# Substitutions in a minibinder against a thioesterase domain-containing protein

A tryptophan in a surface loop was the most distinctive residue of the site on the target, a thioesterase domain-containing protein. Every structure and binding outcome described here was predicted by computation, and none was measured.

Target sequence: MAELDEQLNEKMGIEVTDWNPDRVVATMPVKGNRQPYGLLHGGANAVLAEAAGSVCAALQSDGKPTVGLELSCTHHRGVREGIVTAVATPVHVGRTTVTVEIVLTDEQDRRTCTARLTCMVLQTVPGS

Starting 64-residue binder: QNMKENIKKYKKFISFLVKNNPKAAEIYEKLLKKYGGKKIKSDEELEEFLKEVAKEIIKEVLFQ

Here is the predicted structure of the unmutated complex.
Amino acid sequence: MAELDEQLNEKMGIEVTDWNPDRVVATMPVKGNRQPYGLLHGGANAVLAEAAGSVCAALQSDGKPTVGLELSCTHHRGVREGIVTAVATPVHVGRTTVTVEIVLTDEQDRRTCTARLTCMVLQTVPGS
Amino acid sequence: QNMKENIKKYKKFISFLVKNNPKAAEIYEKLLKKYGGKKIKSDEELEEFLKEVAKEIIKEVLFQ
Repeated sequence: MAELDEQLNEKMGIEVTDWNPDRVVATMPVKGNRQPYGLLHGGANAVLAEAAGSVCAALQSDGKPTVGLELSCTHHRGVREGIVTAVATPVHVGRTTVTVEIVLTDEQDRRTCTARLTCMVLQTVPGS
Repeated sequence: QNMKENIKKYKKFISFLVKNNPKAAEIYEKLLKKYGGKKIKSDEELEEFLKEVAKEIIKEVLFQ
């Protein structure tokens, strides 16, 4: 069984397919993530964006823990079927903050959501 | 070209977590044993190994 803190990504079918520190790619199916009228739920865009963005931030922060401060999403286009792809790229890497841009596209490479994630970089390891 | 920079970023990430997290150290040792006996001969092979280590640490320690 998956750990509780991994279940949301698993429940939503989110998969990270490229782990490059400068370009993280993740996918999510529309199936299982629909709002009542059949389109991909707008909140699912946010979860996918944060998942891809958080991996990117982790890889840019030298292994120091990161916590999300702010996630901004603009939803441009609904998606009815298929797979949505998120590409996360760092736009600012500082000692105390990392900002990541995440662009979501449908299977026709149309932009469906634009997101920005800002994370704080903790200078001490949690759980001590 | 970005390969060498990626290797550097993976090494920093892994080194910090292995030093500071017993689960991350355990993951690193498991993967090292799985790849044990193989000499890494290229930057491509090194990048792939380090990426796999970083991937498993993120999945198990930092969750996604």

The site comprised the target loop from Trp19 to Asp22, a helix bearing Val55, Ala58 and Leu59, and a second loop around Gly63. The binder met it with helices 1 and 3. Each trial modified the best design so far, and substitutions were carried forward only where stated.

## Helix 1 and the target's hydrophobic patch

In trial 1, the N6S, S15A and L17M variant lost predicted affinity. Binder Asn6 had rested against target Pro21 and binder Leu17 against target Gly63, while position 15 had no lasting contact. The variant could not be placed reliably, so the cause remained unclear.

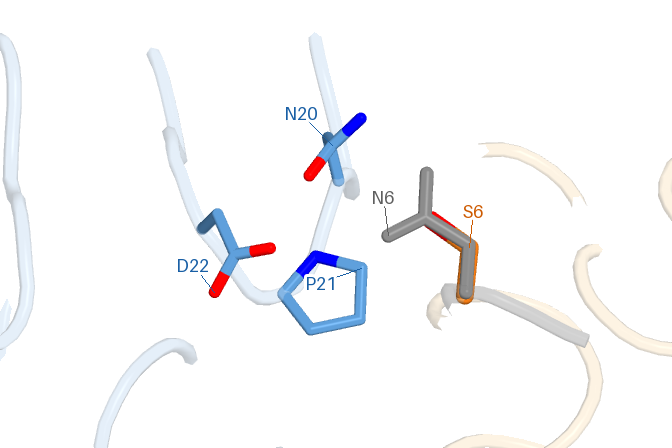
N6S near target Asn20, Pro21 and Asp22, with the old side chain gray, the new one orange and target residues blue. Only one of the repeated predictions is pictured each time, with dashes for its possible hydrogen bonds; some don't hold up in repeat predictions, and the text doesn't count them.

With S15A, F16Y and G36E in trial 2, the target was predicted to be engaged about as well as before. Binder Tyr16 lay against target Gly63 and Lys64 as phenylalanine had, suggesting room for a hydroxyl. The other positions made no persistent contact.

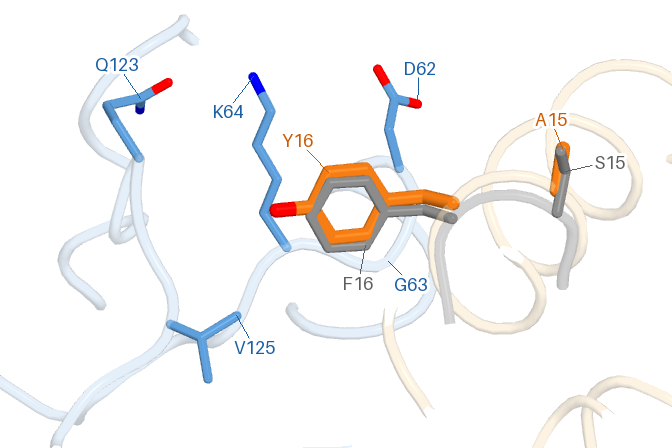
F16Y and S15A with target Asp62, Gly63 and Lys64.

Trial 3 set Y10L, L17H and I58Y against the best design so far, and the predicted advantage went to the variant. Binder Leu10 kept contact with target Pro21 but lost the tyrosine's packing on target Leu59 and its hydrogen bond to the Trp19 backbone. Binder His17 formed a hydrogen bond to the target Gly63 backbone, which a leucine side chain cannot do. Binder Tyr58 retained target Trp19 and Val55 and exchanged Leu59 for Ala58.

Elsewhere, binder Asn6 gained a hydrogen bond to target Asn20, and binder Lys51 a salt bridge with target Asp18. All three substitutions were carried forward, their individual contributions unresolved.

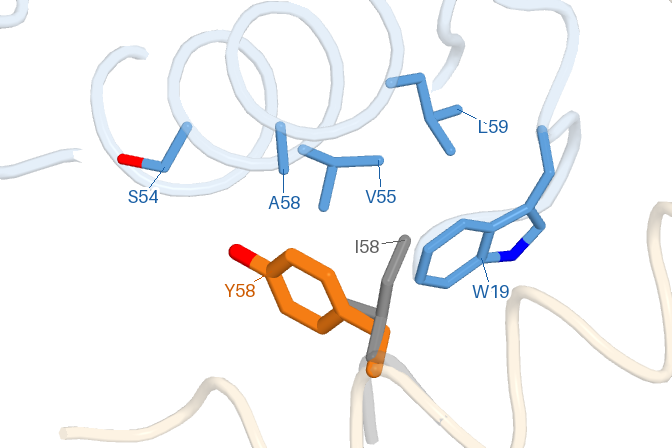
I58Y with target Trp19, Val55, Ala58 and Leu59.

When the binder carried K9E, F13L and F16I in trial 4, its computed affinity fell sharply. Binder Lys9 had formed a salt bridge with target Asp22 and a hydrogen bond with Gln60, so glutamate may have introduced repulsion. The two phenylalanines had covered target Ala58, Leu59, Gly63 and Lys64, which smaller side chains might do less well. No dependable pose emerged to test either explanation.

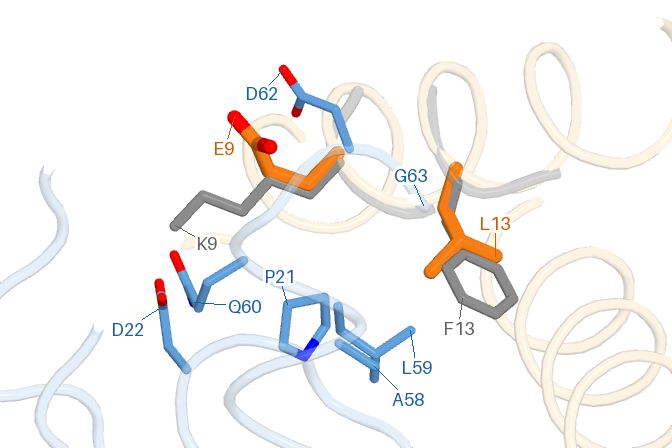
F13L and K9E, superimposed on the earlier pose, with target Asp22, Ala58, Leu59 and Gln60.

## Around target Trp19 and the acidic residues

In trial 5, K12R, K51H and K55H were predicted to weaken binding greatly. Binder Lys51 and Lys55 had both lain against target Trp19, and binder Lys12 against target Asp62. Histidine, shorter and mostly uncharged, probably could not sustain the salt bridge to target Asp18, although the variant's placement was uncertain.

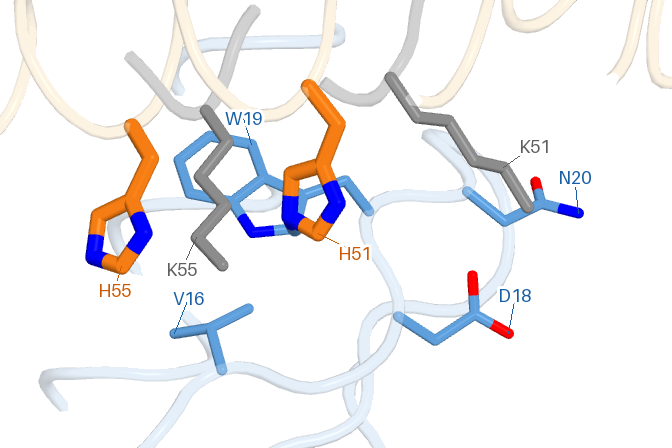
K51H and K55H with target Asp18, Trp19 and Asn20.

When L10Y and Y58I were applied in trial 6, predicted binding went down. These reversions restored the original contacts, including the hydrogen bond to the target Trp19 backbone, but the bonds to target Asn20 and Asp18 disappeared. Because binder His17 remained, the comparison supported Leu10 and Tyr58 as a pair, without separating them.

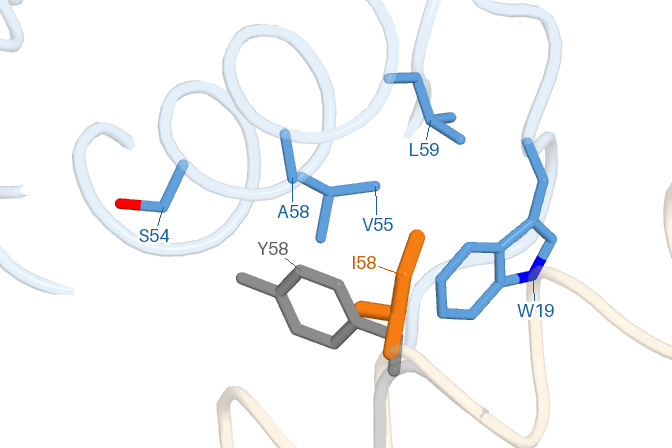
Y58I with target Trp19, Val55, Ala58 and Leu59.

The L10Y, K38G and Y58I variant of trial 7 also lost modelled affinity. Its contacts changed as in trial 6. Binder position 38 sat in a loop without steady target contact, and glycine there did not offset the reversions.

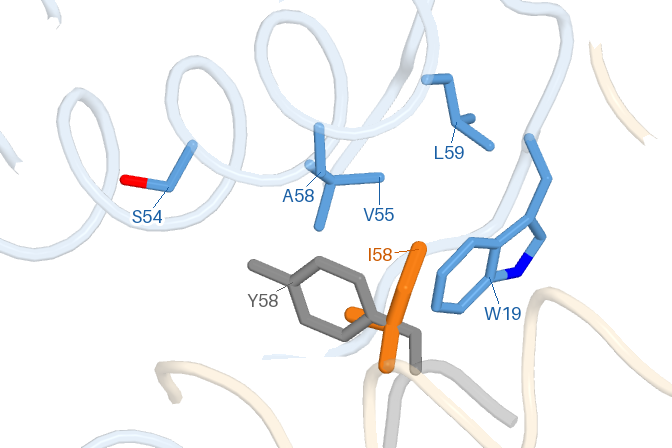
Y58I beside target Trp19 and helix residues Ser54, Val55, Ala58 and Leu59.

With K9R, K12T and K51S in trial 8, the target was predicted to be engaged far less well. The three binder lysines had met target Asp22, Asp62 and Asp18, respectively. Arginine preserved one charge, but losing the other two plausibly spoiled the match to this acidic surface. The new contacts could not be assigned.

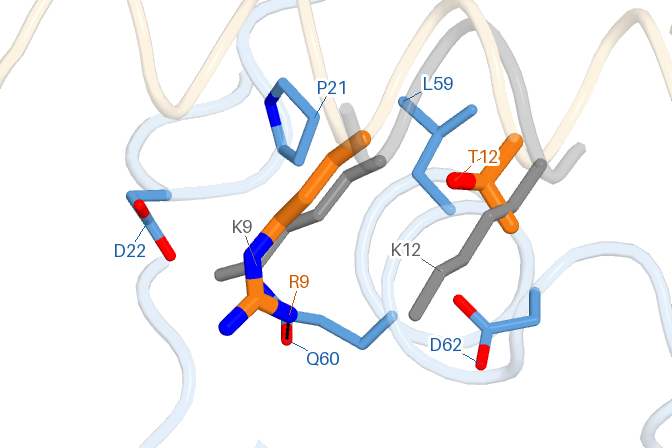
K9R and K12T with target Asp22, Gln60 and Asp62.

Trial 9 compared K51S and K55I with the best design so far, which held a large predicted advantage. The variant had no well-defined pose. As in trial 5, both binder lysines lying against target Trp19 had been replaced, suggesting that their long chains, the charge paired with target Asp18, or both were important.

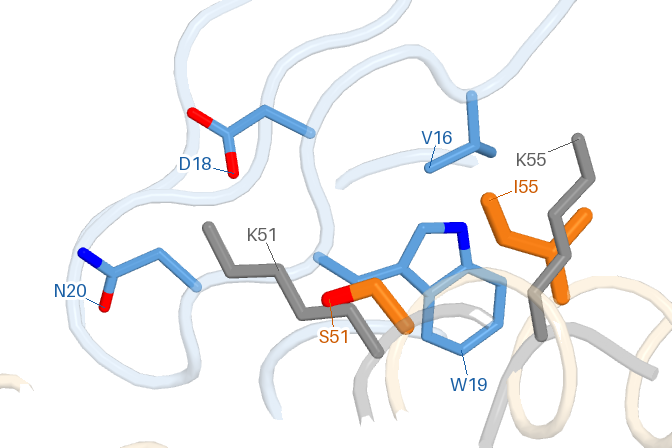
K51S and K55I with target Asp18, Trp19 and Asn20.

## The two target loops and the helix between them

Once the binder carried N6E and L62V in trial 10, its expected affinity rose. Binder Glu6 kept the hydrogen bond to target Asn20 and the contact with Pro21, and added packing against Asn20, though it brought a negative charge close to Asp22. Binder position 62 had no stable contact before or after, so the contacts did not clearly explain the gain. Both substitutions were carried forward.

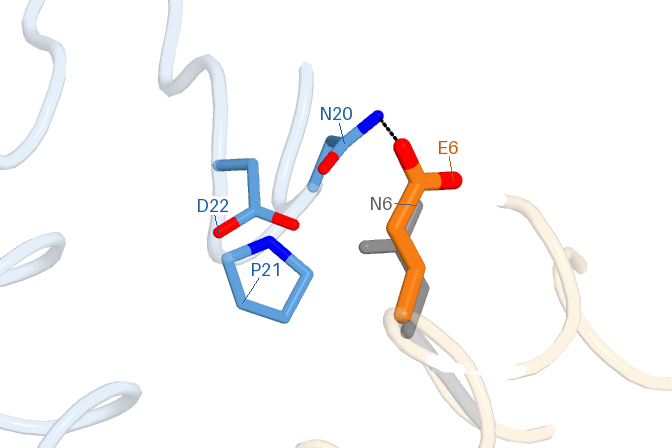
N6E with target Asn20, Pro21 and Asp22.

In trial 11, E6N and S42T were predicted to leave binding essentially unchanged. Binder Asn6 still hydrogen-bonded to target Asn20, and binder Thr42 lay outside the interface. Glutamate therefore seemed dispensable, hinting that binder Val62 had contributed to the preceding gain.

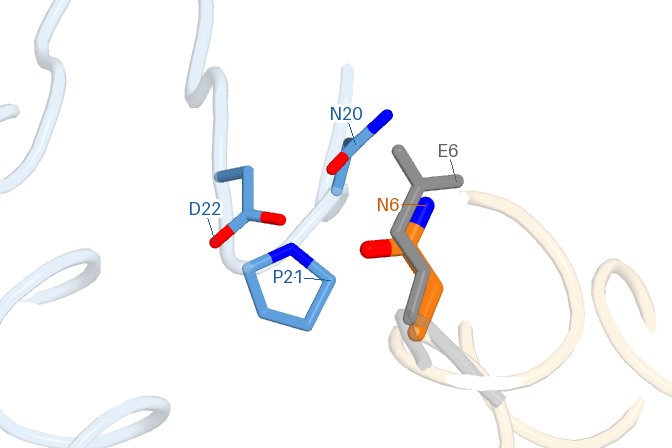
E6N with target Asn20, Pro21 and Asp22.

On applying K12Y and Y58E in trial 12, computed binding dropped steeply. Binder Tyr58 had occupied the nonpolar patch of target Trp19, Val55 and Ala58, where burying a carboxylate would probably be costly. The binder also lost its lysine beside target Asp62, and no trustworthy pose was available to distinguish the two effects.

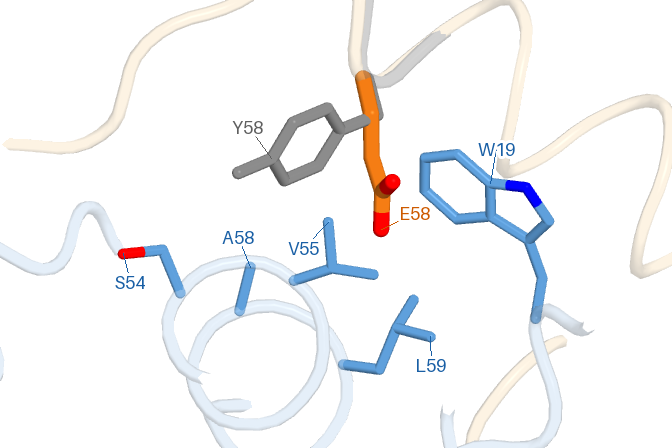
Y58E, superimposed on the earlier pose, with target Trp19, Val55 and Ala58.

The F16Y, H17Q and K59L variant of trial 13 roughly kept its predicted affinity. Binder Gln17 preserved the hydrogen bond to the target Gly63 backbone, suggesting that either polar side chain could serve. Binder Tyr16 added contact with target Lys64, and the new leucine reached target Trp19, without net benefit.

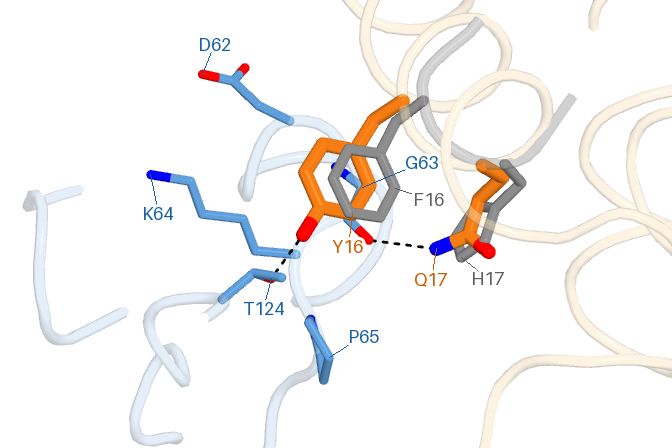
F16Y and H17Q with target Gly63, Lys64 and Pro65.

With E6N, F16Y and E47L in trial 14, the target was predicted to be engaged better than by the best design so far. Binder Asn6 now hydrogen-bonded to the side chain and backbone of target Asp22, where glutamate had placed a like charge, although binder Lys9 lost its salt bridge there. Binder Tyr16 added contact with target Lys64, while position 47 only grazed target Asn20 in either form.

Removing two negative charges near an acidic loop may have helped. However, E6N and F16Y had each appeared in neutral trials and E47L was not tested alone, so no single substitution could be credited. All three were carried forward.

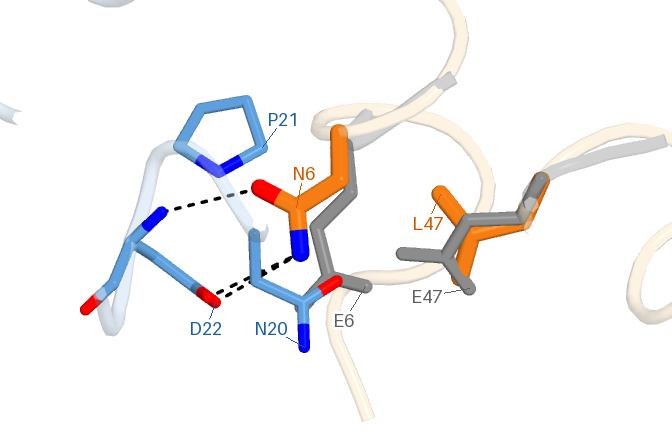
E6N and E47L with target Asn20, Pro21 and Asp22.

Trial 15 weighed F13L and Y16Q against the best design so far, and the prediction went heavily against the variant. Binder Leu13 kept target Ala58 and Leu59 but exchanged Gly63 for Trp19, and binder Gln16 lost target Lys64. The binder shifted, and its His17 lost the hydrogen bond to target Gly63. New contacts, including a salt bridge from binder Lys12 to target Asp62, did not compensate. Together with trial 4, this suggested that one or both aromatic rings seated helix 1 on that loop.

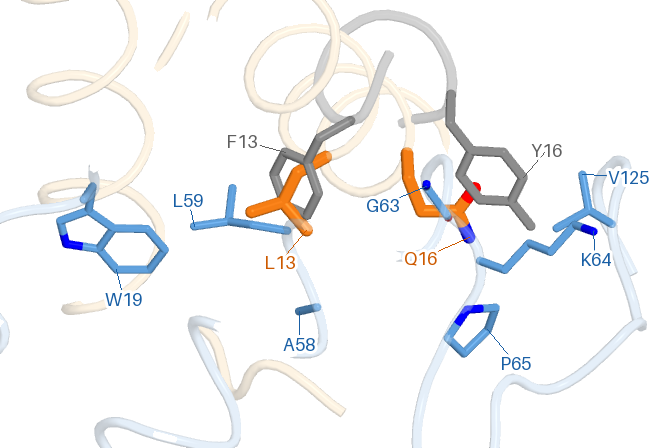
F13L and Y16Q with target Trp19, Ala58, Leu59, Gly63 and Lys64.

When the binder carried N6Y and L47G in trial 16, its modelled affinity fell substantially. Binder Tyr6 lay against target Asn20 and Pro21 without asparagine's hydrogen bonds to Asp22, although binder Lys9 regained its salt bridge. The lost bonds may have mattered, and glycine at position 47 may also have destabilized helix 3.

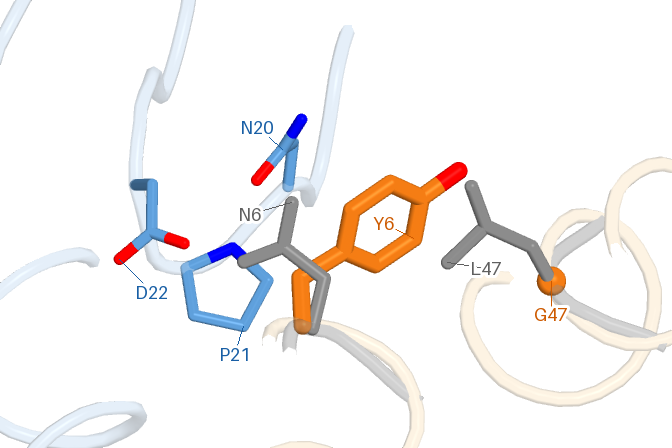
N6Y and L47G with target Asn20, Pro21 and Asp22.

## The rim of the interface and the surrounding surface

In trial 17, E5D, G37V and I40L were predicted to have little effect on binding. These binder positions, one in helix 1 and two in a loop, made no sustained target contact with either set of side chains.

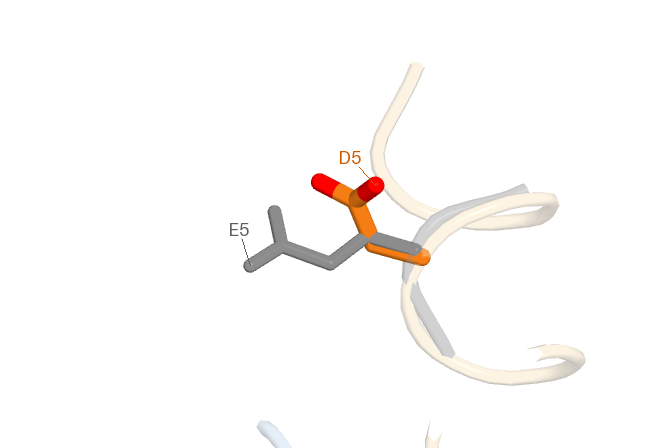
E5D, with no target residue near enough to be drawn.

When S15A, K38G and K59L were applied in trial 18, predicted binding stayed about level. Binder Lys59 had only brushed target Met1, whereas leucine lay against target Trp19. As in trial 13, this added contact brought no evident benefit. The other two positions remained out of steady contact.

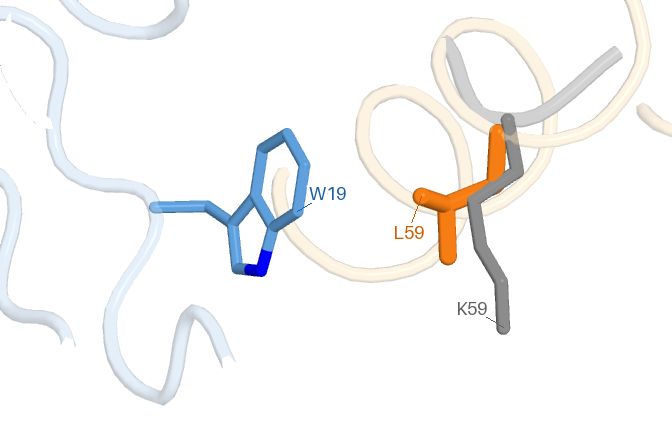
K59L with target Trp19.

The S15A, K34E and I40L variant of trial 19 kept about the same computed affinity. None of these binder residues consistently touched the target, which probably explained why even a charge reversal in helix 2 was tolerated.

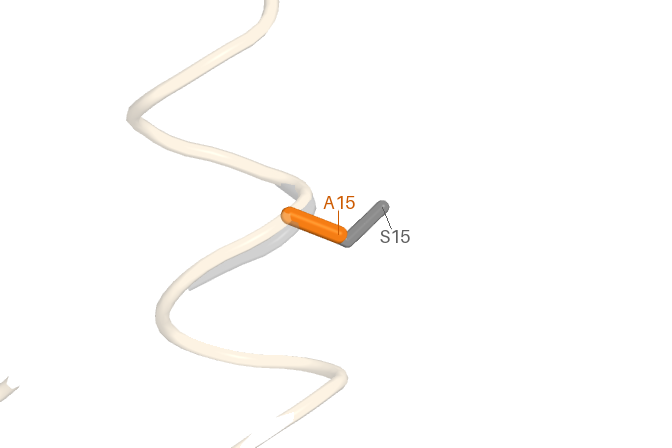
S15A, with no target residue near enough to be drawn.

## The interface as a whole

The overall best design came from trial 14 and was predicted to bind far better than the starting binder, with a confidently modelled interface. It carried Y10L, F16Y, L17H, E47L, I58Y and L62V.

Final sequence: QNMKENIKKLKKFISYHVKNNPKAAEIYEKLLKKYGGKKIKSDEELLEFLKEVAKEIYKEVVFQ

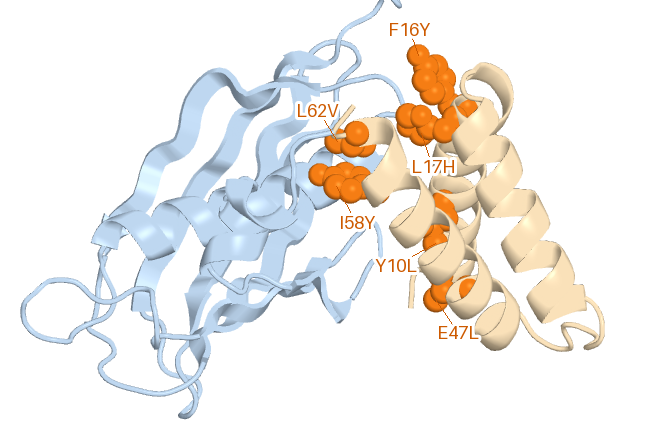
The final complex, with the target pale blue, the binder pale orange and side chains that differ from the start as orange spheres.

On binder helix 3, the predictions favored tyrosine at position 58 against target Trp19, Val55 and Ala58. They also favored lysines at 51 and 55 along the tryptophan, the former paired with target Asp18.

On binder helix 1, they favored leucine at 10 against target Pro21 and Leu59, aromatic rings at 13 and 16 over the target's Gly63 loop, and a hydrogen-bonding side chain at 17 for that loop's backbone. Asparagine at binder position 6 suited target Asp22, while lysines at 9 and 12 met target Gln60 and Asp62.

Because substitutions were made in groups, these preferences remained inferences. The predictions argued against replacing the interface lysines, exchanging both aromatic rings at binder positions 13 and 16 for smaller side chains, placing acids at 9 or 58, or combining a bulky residue at 6 with glycine at 47.